User: The target is a bacterial DUF2064 domain-containing protein: MTSRERLVTVARGGTPDQSPTIGQDALLVPLDRIVATLASNPDQAVLAVIPSPLTVALKQDLDIFNELESDPEAGNQTLDRLVATTQVAINDALHAGADGICYLIEGASPDVSTPMQYGGFFLERDREILAAITDARFNLIAIAGTSEPYIDFVSDLPAHAFAWQTESGWTPARVAELRTGALAANHSEAHIQFSNSAFEQMRHTQEANAKS

The starting minibinder is: MKIVYKIKKPEGISPELLIQYGYFLYYLVRSFLRQSGGDPSKLEMEMEFDEDGNLIVVLDFPLKDPEELDERIEKEKKRIEEYENADIVFEEV

The predicted pose of the binder on its target:
């Protein structure tokens, strides 16, 4: 079984020959590296790293929370443009041959937003983006941060795999009760800056199926 | 089960911000259903404004124990009052 075949098997609810590992079975790359990476790594899955609209707004240092709350029509126009740009990037990635995306969510945590801000402004947009691409071979959601991220909200989003840091207080067993698909809990070494080593291991629901 | 939330429009708050409160309530109820073993795919939402510009949010879902939902909503209502000065009014239909 190739690494790509292993990930596709997991995405379809099948039993792979072994649990897949991000960084070994799937390579996380920027959009402009997809074609070259596929050519050099024919048996591995290639996922385009695509930041969420809020993640883009944070990276661009946009005052998006103030705009949304003081001039909501303008703030929603800004977010809608970021959504459209994100959808174009995703379509370009899949057209270039990526097996799926790694959807990077920053700011779904108390150090950036409130639950009302995230759930009210951004979560439906994340859902719309991800729901449109469920036909990809393997989509991964990656939740940045070690504070108490809003896992109860973002684990609701459609993807084949969901990754977060274990220091969040959300155990794999607890998250497995909330969603289907593969789970990848980072060990303490995961720092959410994009790199192929950012995701050390993807935990399949094997822990949830342990005898007890 | 059908629960009606009324979000009162504070002076100077735009309709777009009220709609954001509606989506927050939707995802709060989805989260509660998922955590209580319910089926979030059965949750339906409708939003419309009343004559006074308040947002009416209608949530229709199967629920066996609504008392736990009420406790969660009261907690989040207090948080909403800190940030948005909005009132949430519960009405069963």
């Amino acid at each position: 079984m190739t690494s790509r075949e292993r990930l596709v098997t997991v995405a379809r609810g099948g039993t792979p020959d072994q649990s897949p590992t991000i960084g070994q079975d799937a390579l996380l790359v920027p959009l402009d590296r997809i074609v070259a990476t596929l050519a050099s790594n024919p048996d591995q899955a290639v996922l385009a790293v695509i930041p969420s609209p809020l993640t883009v707004a944070l990276k661009q240092d946009l005052d998006i929370f103030n705009e949304l709350e003081s001039d909501p029509e303008a703030g929603n126009q800004t977010l809608d443009r970021l959504v459209a740009t994100t959808q174009v990037a995703i379509n370009d990635a899949l057209h270039a041959g990526a097996d799926g995306i790694c959807y990077l969510i920053e700011g779904a945590s108390p150090d950036v937003s409130t639950p009302m801000q995230y759930g009210g402004f951004f979560l439906e947009r994340d859902r719309e983006i991800l729901a449109a691409i469920t036909d990809a071979r393997f989509n991964l959601i990656a939740i940045a941060g070690t504070s108490e991220p809003y896992i109860d909200f973002v684990s609701d989003l459609p993807a084949h795999a969901f990754a977060w840091q274990t220091e969040s207080g959300w155990t794999p067993a607890r998250v497995a009760e909330l969603r289907t698909g593969a789970l990848a809990a980072n060990h303490s070494e995961a720092h959410i800056q994009f790199s192929n080593s950012a995701f050390e291991q993807m935990r399949h629901t094997q822990e949830a199926n342990a005898k007890s | 089960m059908k629960i009606v939330y009324k979000i009162k429009k504070p002076e100077g708050i735009s309709p777009e911000l009220l709609i954001q409160y509606g989506y927050f309530l939707y995802y709060l109820v989805r989260s509660f259903l998922r955590q209580s073993g319910g089926d979030p795919s059965k949750l339906e939402m409708e939003m419309e404004f009343d004559e006074d510009g308040n947002l009416i949010v209608v949530l229709d879902f199967p629920l066996k124990d609504p008392e736990e939902l009420d406790e969660r909503i009261e907690k989040e209502k207090k948080r909403i009052e800190e940030y948005e000065n909005a009132d949430i009014v519960f009405e069963e239909v």

Where do they meet?

Advisor: The binder's first helix lies across the target's Pro115, Met116, Gly120, Phe121 and Phe153, beside the acidic Glu124, Asp152 and Asp156. Its second helix reaches target residues Thr114 to Met116. All structures and edit outcomes here are computed predictions, not measurements.

User: What do p.Tyr26Lys and p.Ile80Asp do?

Advisor: Binder Tyr26, in the first helix, has no steady partner, while Ile80, in the second, rests on target Met116. The pair is predicted to be advantageous and enters the parent sequence, the best design so far. Lys26 forms a salt bridge with target Glu124, and Asp80 keeps the Met116 contact while hydrogen bonding to its backbone. Either new polar link could explain the gain.

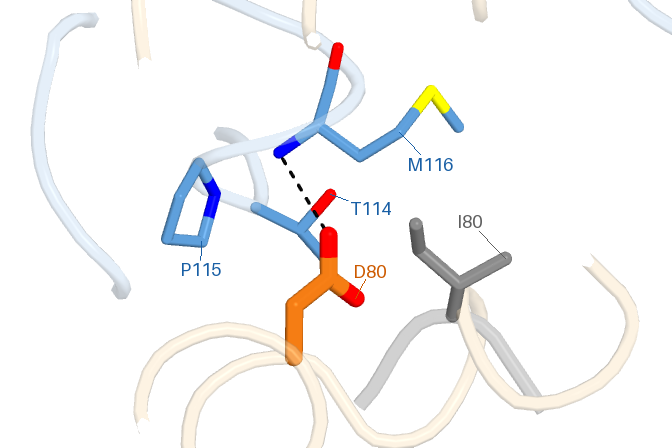
The p.Ile80Asp edit beside target Thr114, Pro115 and Met116, with the old side chain overlaid in gray, the new in orange and the target in blue. Here and below, any dashes link polar atoms that lie close in one sampled model; a bond that most other predictions lack is treated as absent in the text.

User: What about p.Tyr23His with p.Tyr27Leu?

Advisor: In the first helix, Tyr23 lies against target Gly120 and Glu124, while Tyr27 touches target Leu123 and hydrogen bonds to Glu124 and Arg127. The predicted effect is strongly negative. His23 keeps only Gly120, and Leu27 meets target Gly119, Leu123 and Phe153 without those bonds. Shrinking both rings together may leave too little contact around Glu124.

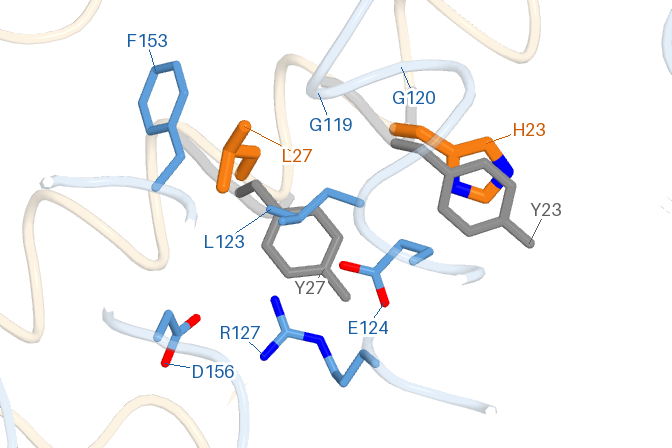
The p.Tyr27Leu and p.Tyr23His edits near target Gly120, Leu123 and Glu124.

User: And p.Gln20Glu, p.Arg79Leu and p.Asp80Gln?

Advisor: Binder Gln20 covers target Gly120 and Phe121, Arg79 meets target Pro115 and Asp152, and Asp80 bonds to the target's Met116 backbone. This candidate is predicted to bind far more weakly. It has no reliable placement, so the cause is unclear.

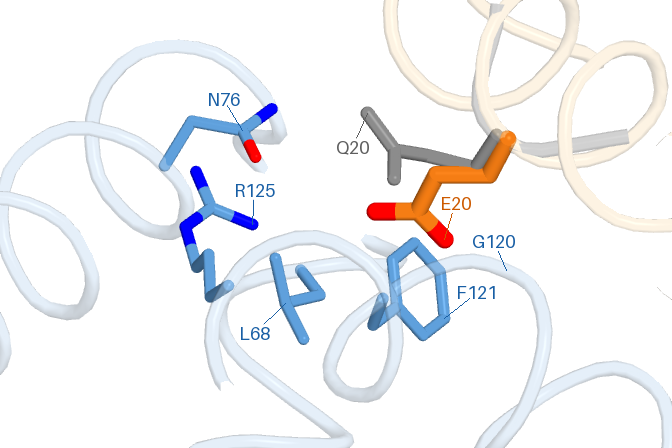
The p.Gln20Glu edit, overlaid on the parent pose, near target Gly120 and Phe121.

User: How do p.Phe24Leu and p.Tyr83Asn fare?

Advisor: Phe24, in the binder's first helix, nestles among target Pro115, Met116 and Phe153, while second-helix Tyr83 grazes Met116. The edits are predicted to be severely damaging. No trustworthy pose emerges, though losing aromatic bulk over this hydrophobic patch is a plausible cause.

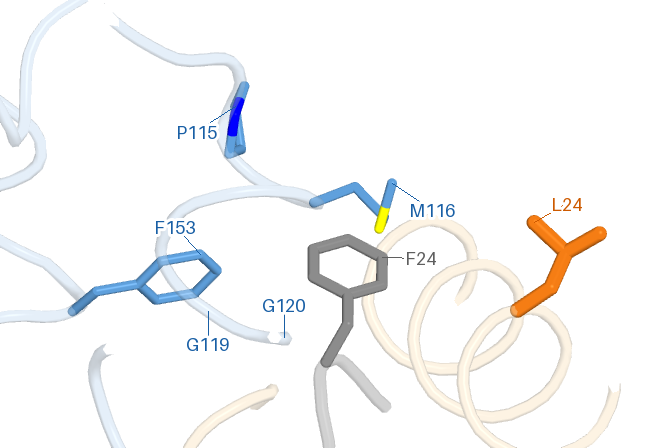
The p.Phe24Leu edit on the parent pose, among target Pro115, Met116 and Phe153.

User: What happens with p.Glu16Asn and p.Leu17Gln?

Advisor: Early in the first helix, Glu16 touches target Pro72 and bonds to Asn76, and Leu17 leans on target Phe121. Predicted binding is much weaker. Asn16 retains both partners, but Gln17 only brushes target Glu69, suggesting that position 17 needs a nonpolar side chain.

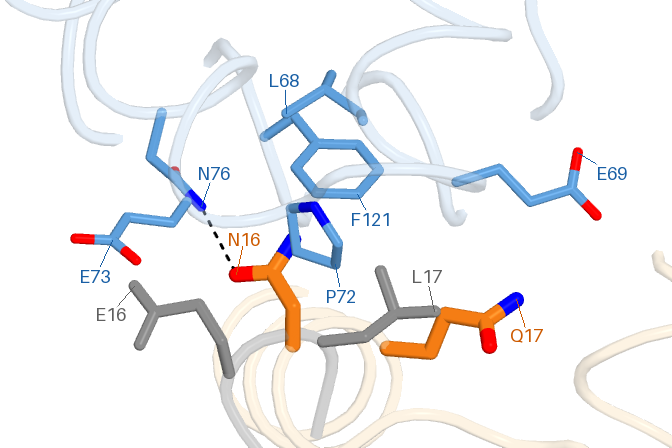
The p.Glu16Asn and p.Leu17Gln edits beside target Glu69, Pro72 and Phe121.

User: And p.Tyr21Phe with p.Arg34Lys?

Advisor: Binder Tyr21 contacts target Met116. Further along that helix, Arg34 hydrogen bonds to the target backbone at Asp152, Ser155 and Leu178. The effect is predicted to be sharply negative, with no dependable pose. Lysine may fail to reproduce arginine's spread of bonds, but the missing tyrosine hydroxyl could also matter.

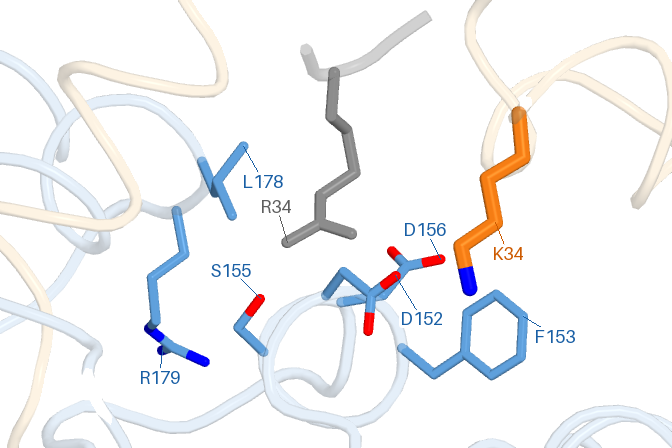
The p.Arg34Lys edit on the parent pose, near target Asp152, Ser155 and Leu178.

User: What about p.Gln20Pro and p.Glu84Ser?

Advisor: Gln20 sits over target Gly120 and Phe121, while Glu84, in a binder loop, has no lasting contact. The candidate is predicted to bind more tightly and becomes the parent sequence. Pro20 covers the same spot, and Ser84 stays free. Binder Leu17 shifts from target Phe121 to Glu69, and binder Leu28 gains target Phe153. Proline's compact ring may let the helix settle better, although neither edit is tested alone.

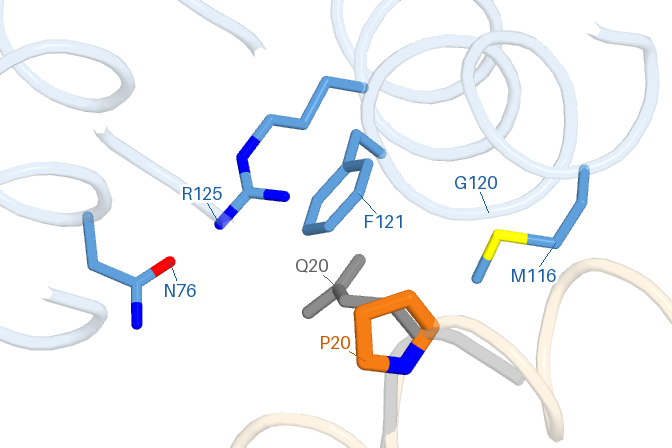
The p.Gln20Pro edit against target Gly120 and Phe121.

User: How about p.Phe24Leu, p.Leu28Phe and p.Asp80Asn?

Advisor: Binder Phe24 and Leu28 share target Phe153, and Asp80 bonds to target Thr114 and the Met116 backbone. The combination is predicted to be very damaging. Leu24 loses target Pro115, Asn80 loses Thr114 and Pro115, and Phe28 still reaches only Phe153. A ring one turn along apparently cannot compensate.

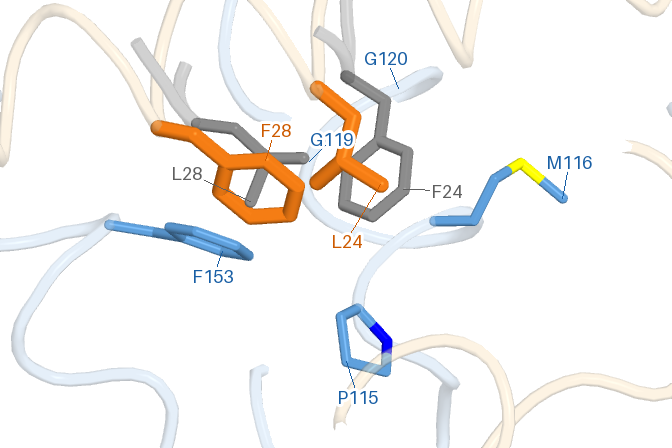
The p.Phe24Leu and p.Leu28Phe edits near target Pro115, Met116 and Phe153.

User: What follows from p.Tyr27Met and p.Arg79Lys?

Advisor: Tyr27 bonds to target Glu124 and Arg127, and Arg79 touches target Pro115 and pairs with Asp152. The edits are predicted to be tolerated, without gain, so the parent sequence stays. Lys79 has no steady partner, while Met27 lies along target Pro115, Gly119, Leu123 and Phe153. Nonpolar contact may offset the lost polar links.

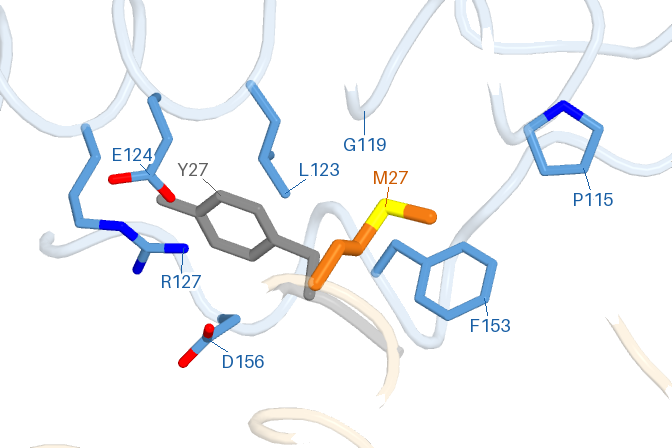
The p.Tyr27Met edit among target Gly119, Leu123 and Phe153.

User: And p.Arg30Ile with p.Arg34Met?

Advisor: First-helix Arg30 forms a salt bridge with target Asp156, close to target Arg127, and Arg34 bonds to the target backbone. This candidate is predicted to bind much more weakly. Ile30 scarcely reaches the target, and Met34 touches target Asp156 and Leu178 without hydrogen bonds. Removing both positive charges beside an acidic patch is probably costly.

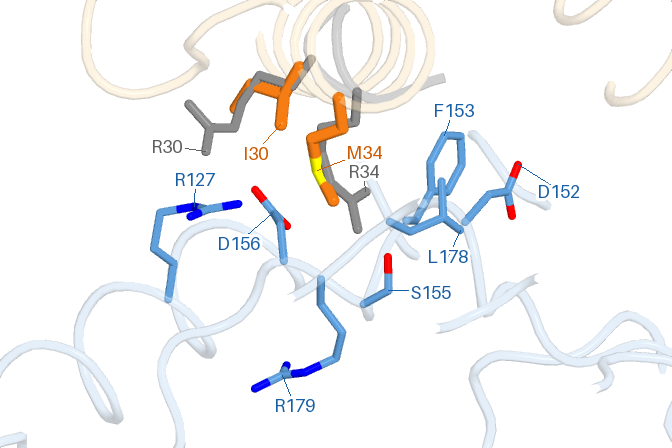
The p.Arg34Met and p.Arg30Ile edits near target Arg127, Asp156 and Leu178.

User: What do p.Glu16Gln, p.Tyr21Phe and p.Phe24Leu do?

Advisor: Glu16 skims target Pro72 and Asn76, Tyr21 meets target Met116, and Phe24 spans target Pro115, Met116 and Phe153. A large negative effect is predicted. Gln16 rests on Pro72 and Phe21 keeps Met116, but Leu24 again misses Pro115, and binder Tyr27 loses its bonds to target Glu124 and Arg127. Leucine may underfill this spot, though the other edits could contribute.

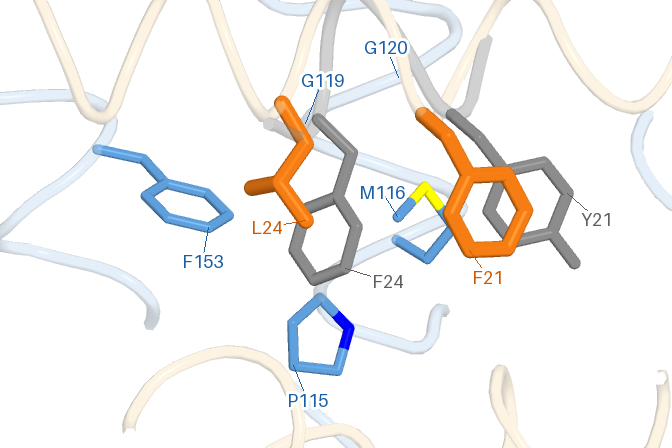
The p.Phe24Leu and p.Tyr21Phe edits beside target Pro115, Met116 and Phe153.

User: And p.Glu16Gln with p.Leu17Met?

Advisor: Glu16 makes only glancing contact, and Leu17 lies against target Glu69 and Pro72. The predicted effect is neutral, and neither edit is kept. Gln16 remains peripheral and Met17 holds leucine's partners, consistent with a flexible nonpolar chain sufficing here.

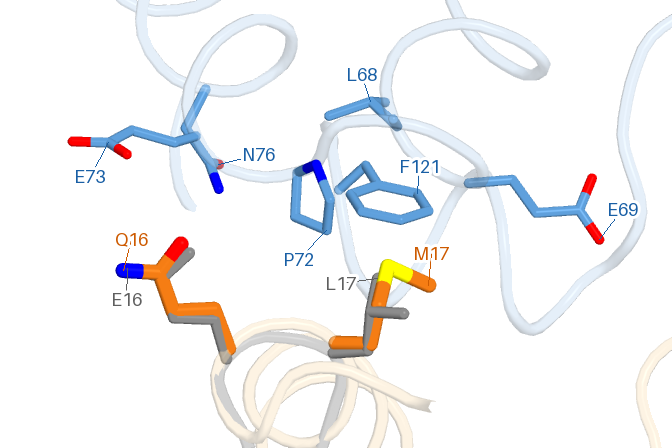
The p.Leu17Met and p.Glu16Gln edits near target Glu69, Pro72 and Asn76.

User: What about p.Lys26Gln, p.Gln35Leu and p.Arg79Val?

Advisor: Lys26 pairs with target Glu124, Gln35 touches target Leu178, and Arg79 pairs with target Asp152. The candidate is predicted to bind more weakly. Leu35 keeps Leu178 and Val79 keeps target Pro115, but both salt bridges disappear, as does binder Asp80's bond to the target backbone. Those polar losses likely explain the decline.

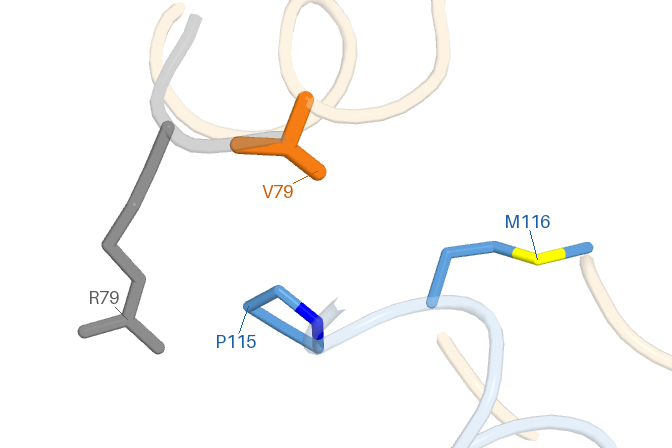
The p.Arg79Val edit near target Pro115 and Met116, with the old binder overlaid on the new pose.

User: How do p.Tyr27Ala, p.Arg34Met and p.Arg72Phe fare?

Advisor: Tyr27 bonds to target Glu124 and Arg127, Arg34 bonds to the target backbone, and second-helix Arg72 pairs with target Asp152. The predicted effect is positive, and all three join the parent sequence. Ala27 touches target Phe153, Met34 rests on target Asp156 and Leu178, and Phe72 has no stable contact. With so many polar links gone, the contacts do not explain the gain. Met34 is evidently acceptable here, where binder Arg30 remains.

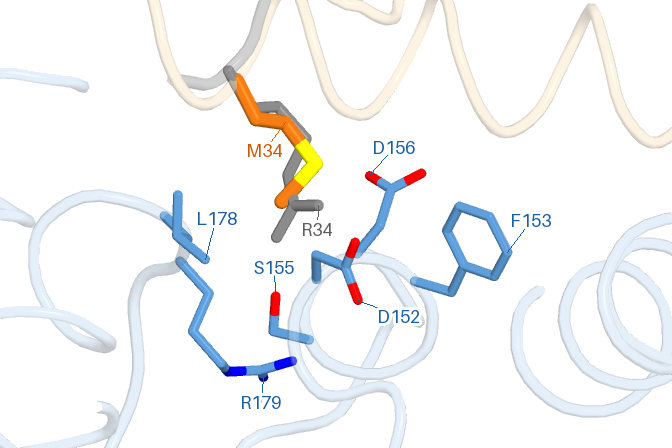
The p.Arg34Met edit beside target Asp156 and Leu178.

User: And p.Phe24Glu with p.Tyr83Glu?

Advisor: Phe24 occupies the hydrophobic patch, and Tyr83 now covers target Pro110, Thr114 and Pro115. The pair is predicted to be highly damaging, and the binder cannot be placed with confidence. Burying a carboxylate among nonpolar groups is a likely penalty, especially at an already acidic site.

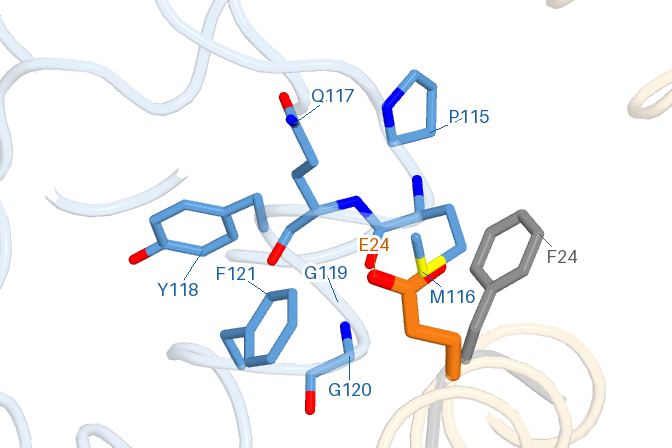
The p.Phe24Glu edit on the parent pose, near target Pro115, Met116 and Gly119.

User: What happens with p.Tyr23Gln and p.Arg79Asn?

Advisor: Tyr23 contacts target Gly120 and Glu124, and Arg79 pairs with target Asp152. Predicted binding is about unchanged, so the parent sequence stands. Gln23 keeps both partners, while Asn79 loses the bridge. A new hydrogen bond from binder Ser31 to Asp152 may compensate.

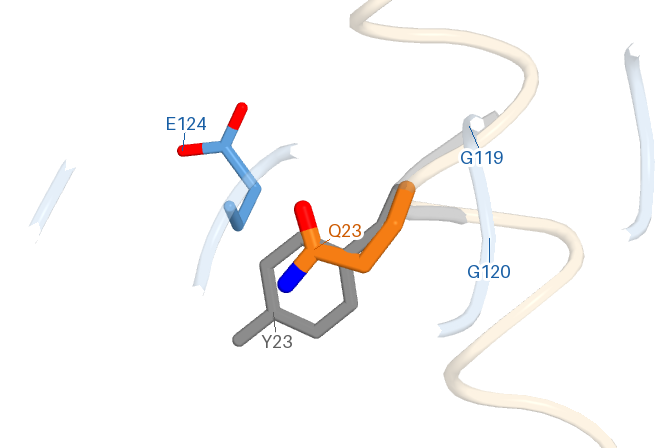
The p.Tyr23Gln edit against target Gly119, Gly120 and Glu124.

User: What about p.Leu17Phe and p.Ala27Arg?

Advisor: Leu17 meets target Glu69 and Pro72, and Ala27 meets target Phe153. Far weaker binding is predicted. Phe17 keeps the same partners, while Arg27 gains a salt bridge to target Asp156 but approaches target Arg127. Charge repulsion or crowding by either larger side chain may outweigh the added contacts.

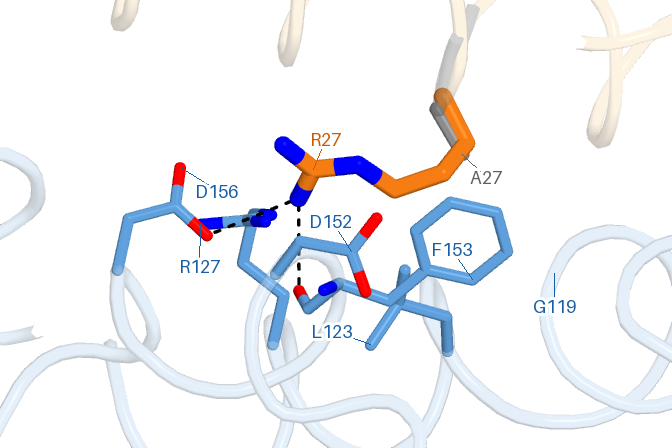
The p.Ala27Arg edit among target Arg127, Phe153 and Asp156.

User: Which design comes out best overall?

Advisor: It carries p.Gln20Pro, p.Tyr26Lys, p.Tyr27Ala, p.Arg34Met, p.Arg72Phe, p.Ile80Asp and p.Glu84Ser. Its interface is confidently modelled, and it is predicted to bind far more tightly than the start: MKIVYKIKKPEGISPELLIPYGYFLKALVRSFLMQSGGDPSKLEMEMEFDEDGNLIVVLDFPLKDPEELDEFIEKEKKRDEEYSNADIVFEEV

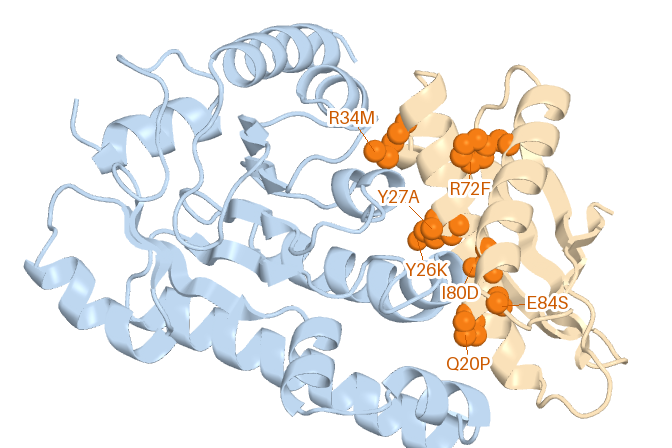
The final complex, with the target pale blue, the binder pale orange and side chains that differ from the start as orange spheres.

User: What does this target want from a binder?

Advisor: The predictions favor a nonpolar center with polar anchors around it, though individual roles are inferred from combined edits. Binder Phe24 fills the patch at target Pro115, Met116 and Phe153, supported by binder Tyr21 and Leu28, a compact Pro20, and leucine or methionine at 17. Around these, the favored anchors are Lys26 facing target Glu124, Arg30 facing target Asp156, and Asp80 bonding to target Thr114 and the Met116 backbone.

There is more freedom elsewhere in the binder. In suitable combinations, position 23 accepts glutamine, 27 alanine or methionine, 34 methionine, and 79 lysine or asparagine. The predictions disfavor every candidate that replaces Phe24, Tyr21 or Asp80. They also argue against glutamine at 17, removing the arginines at 30 and 34 together, and combining phenylalanine at 17 with arginine at 27.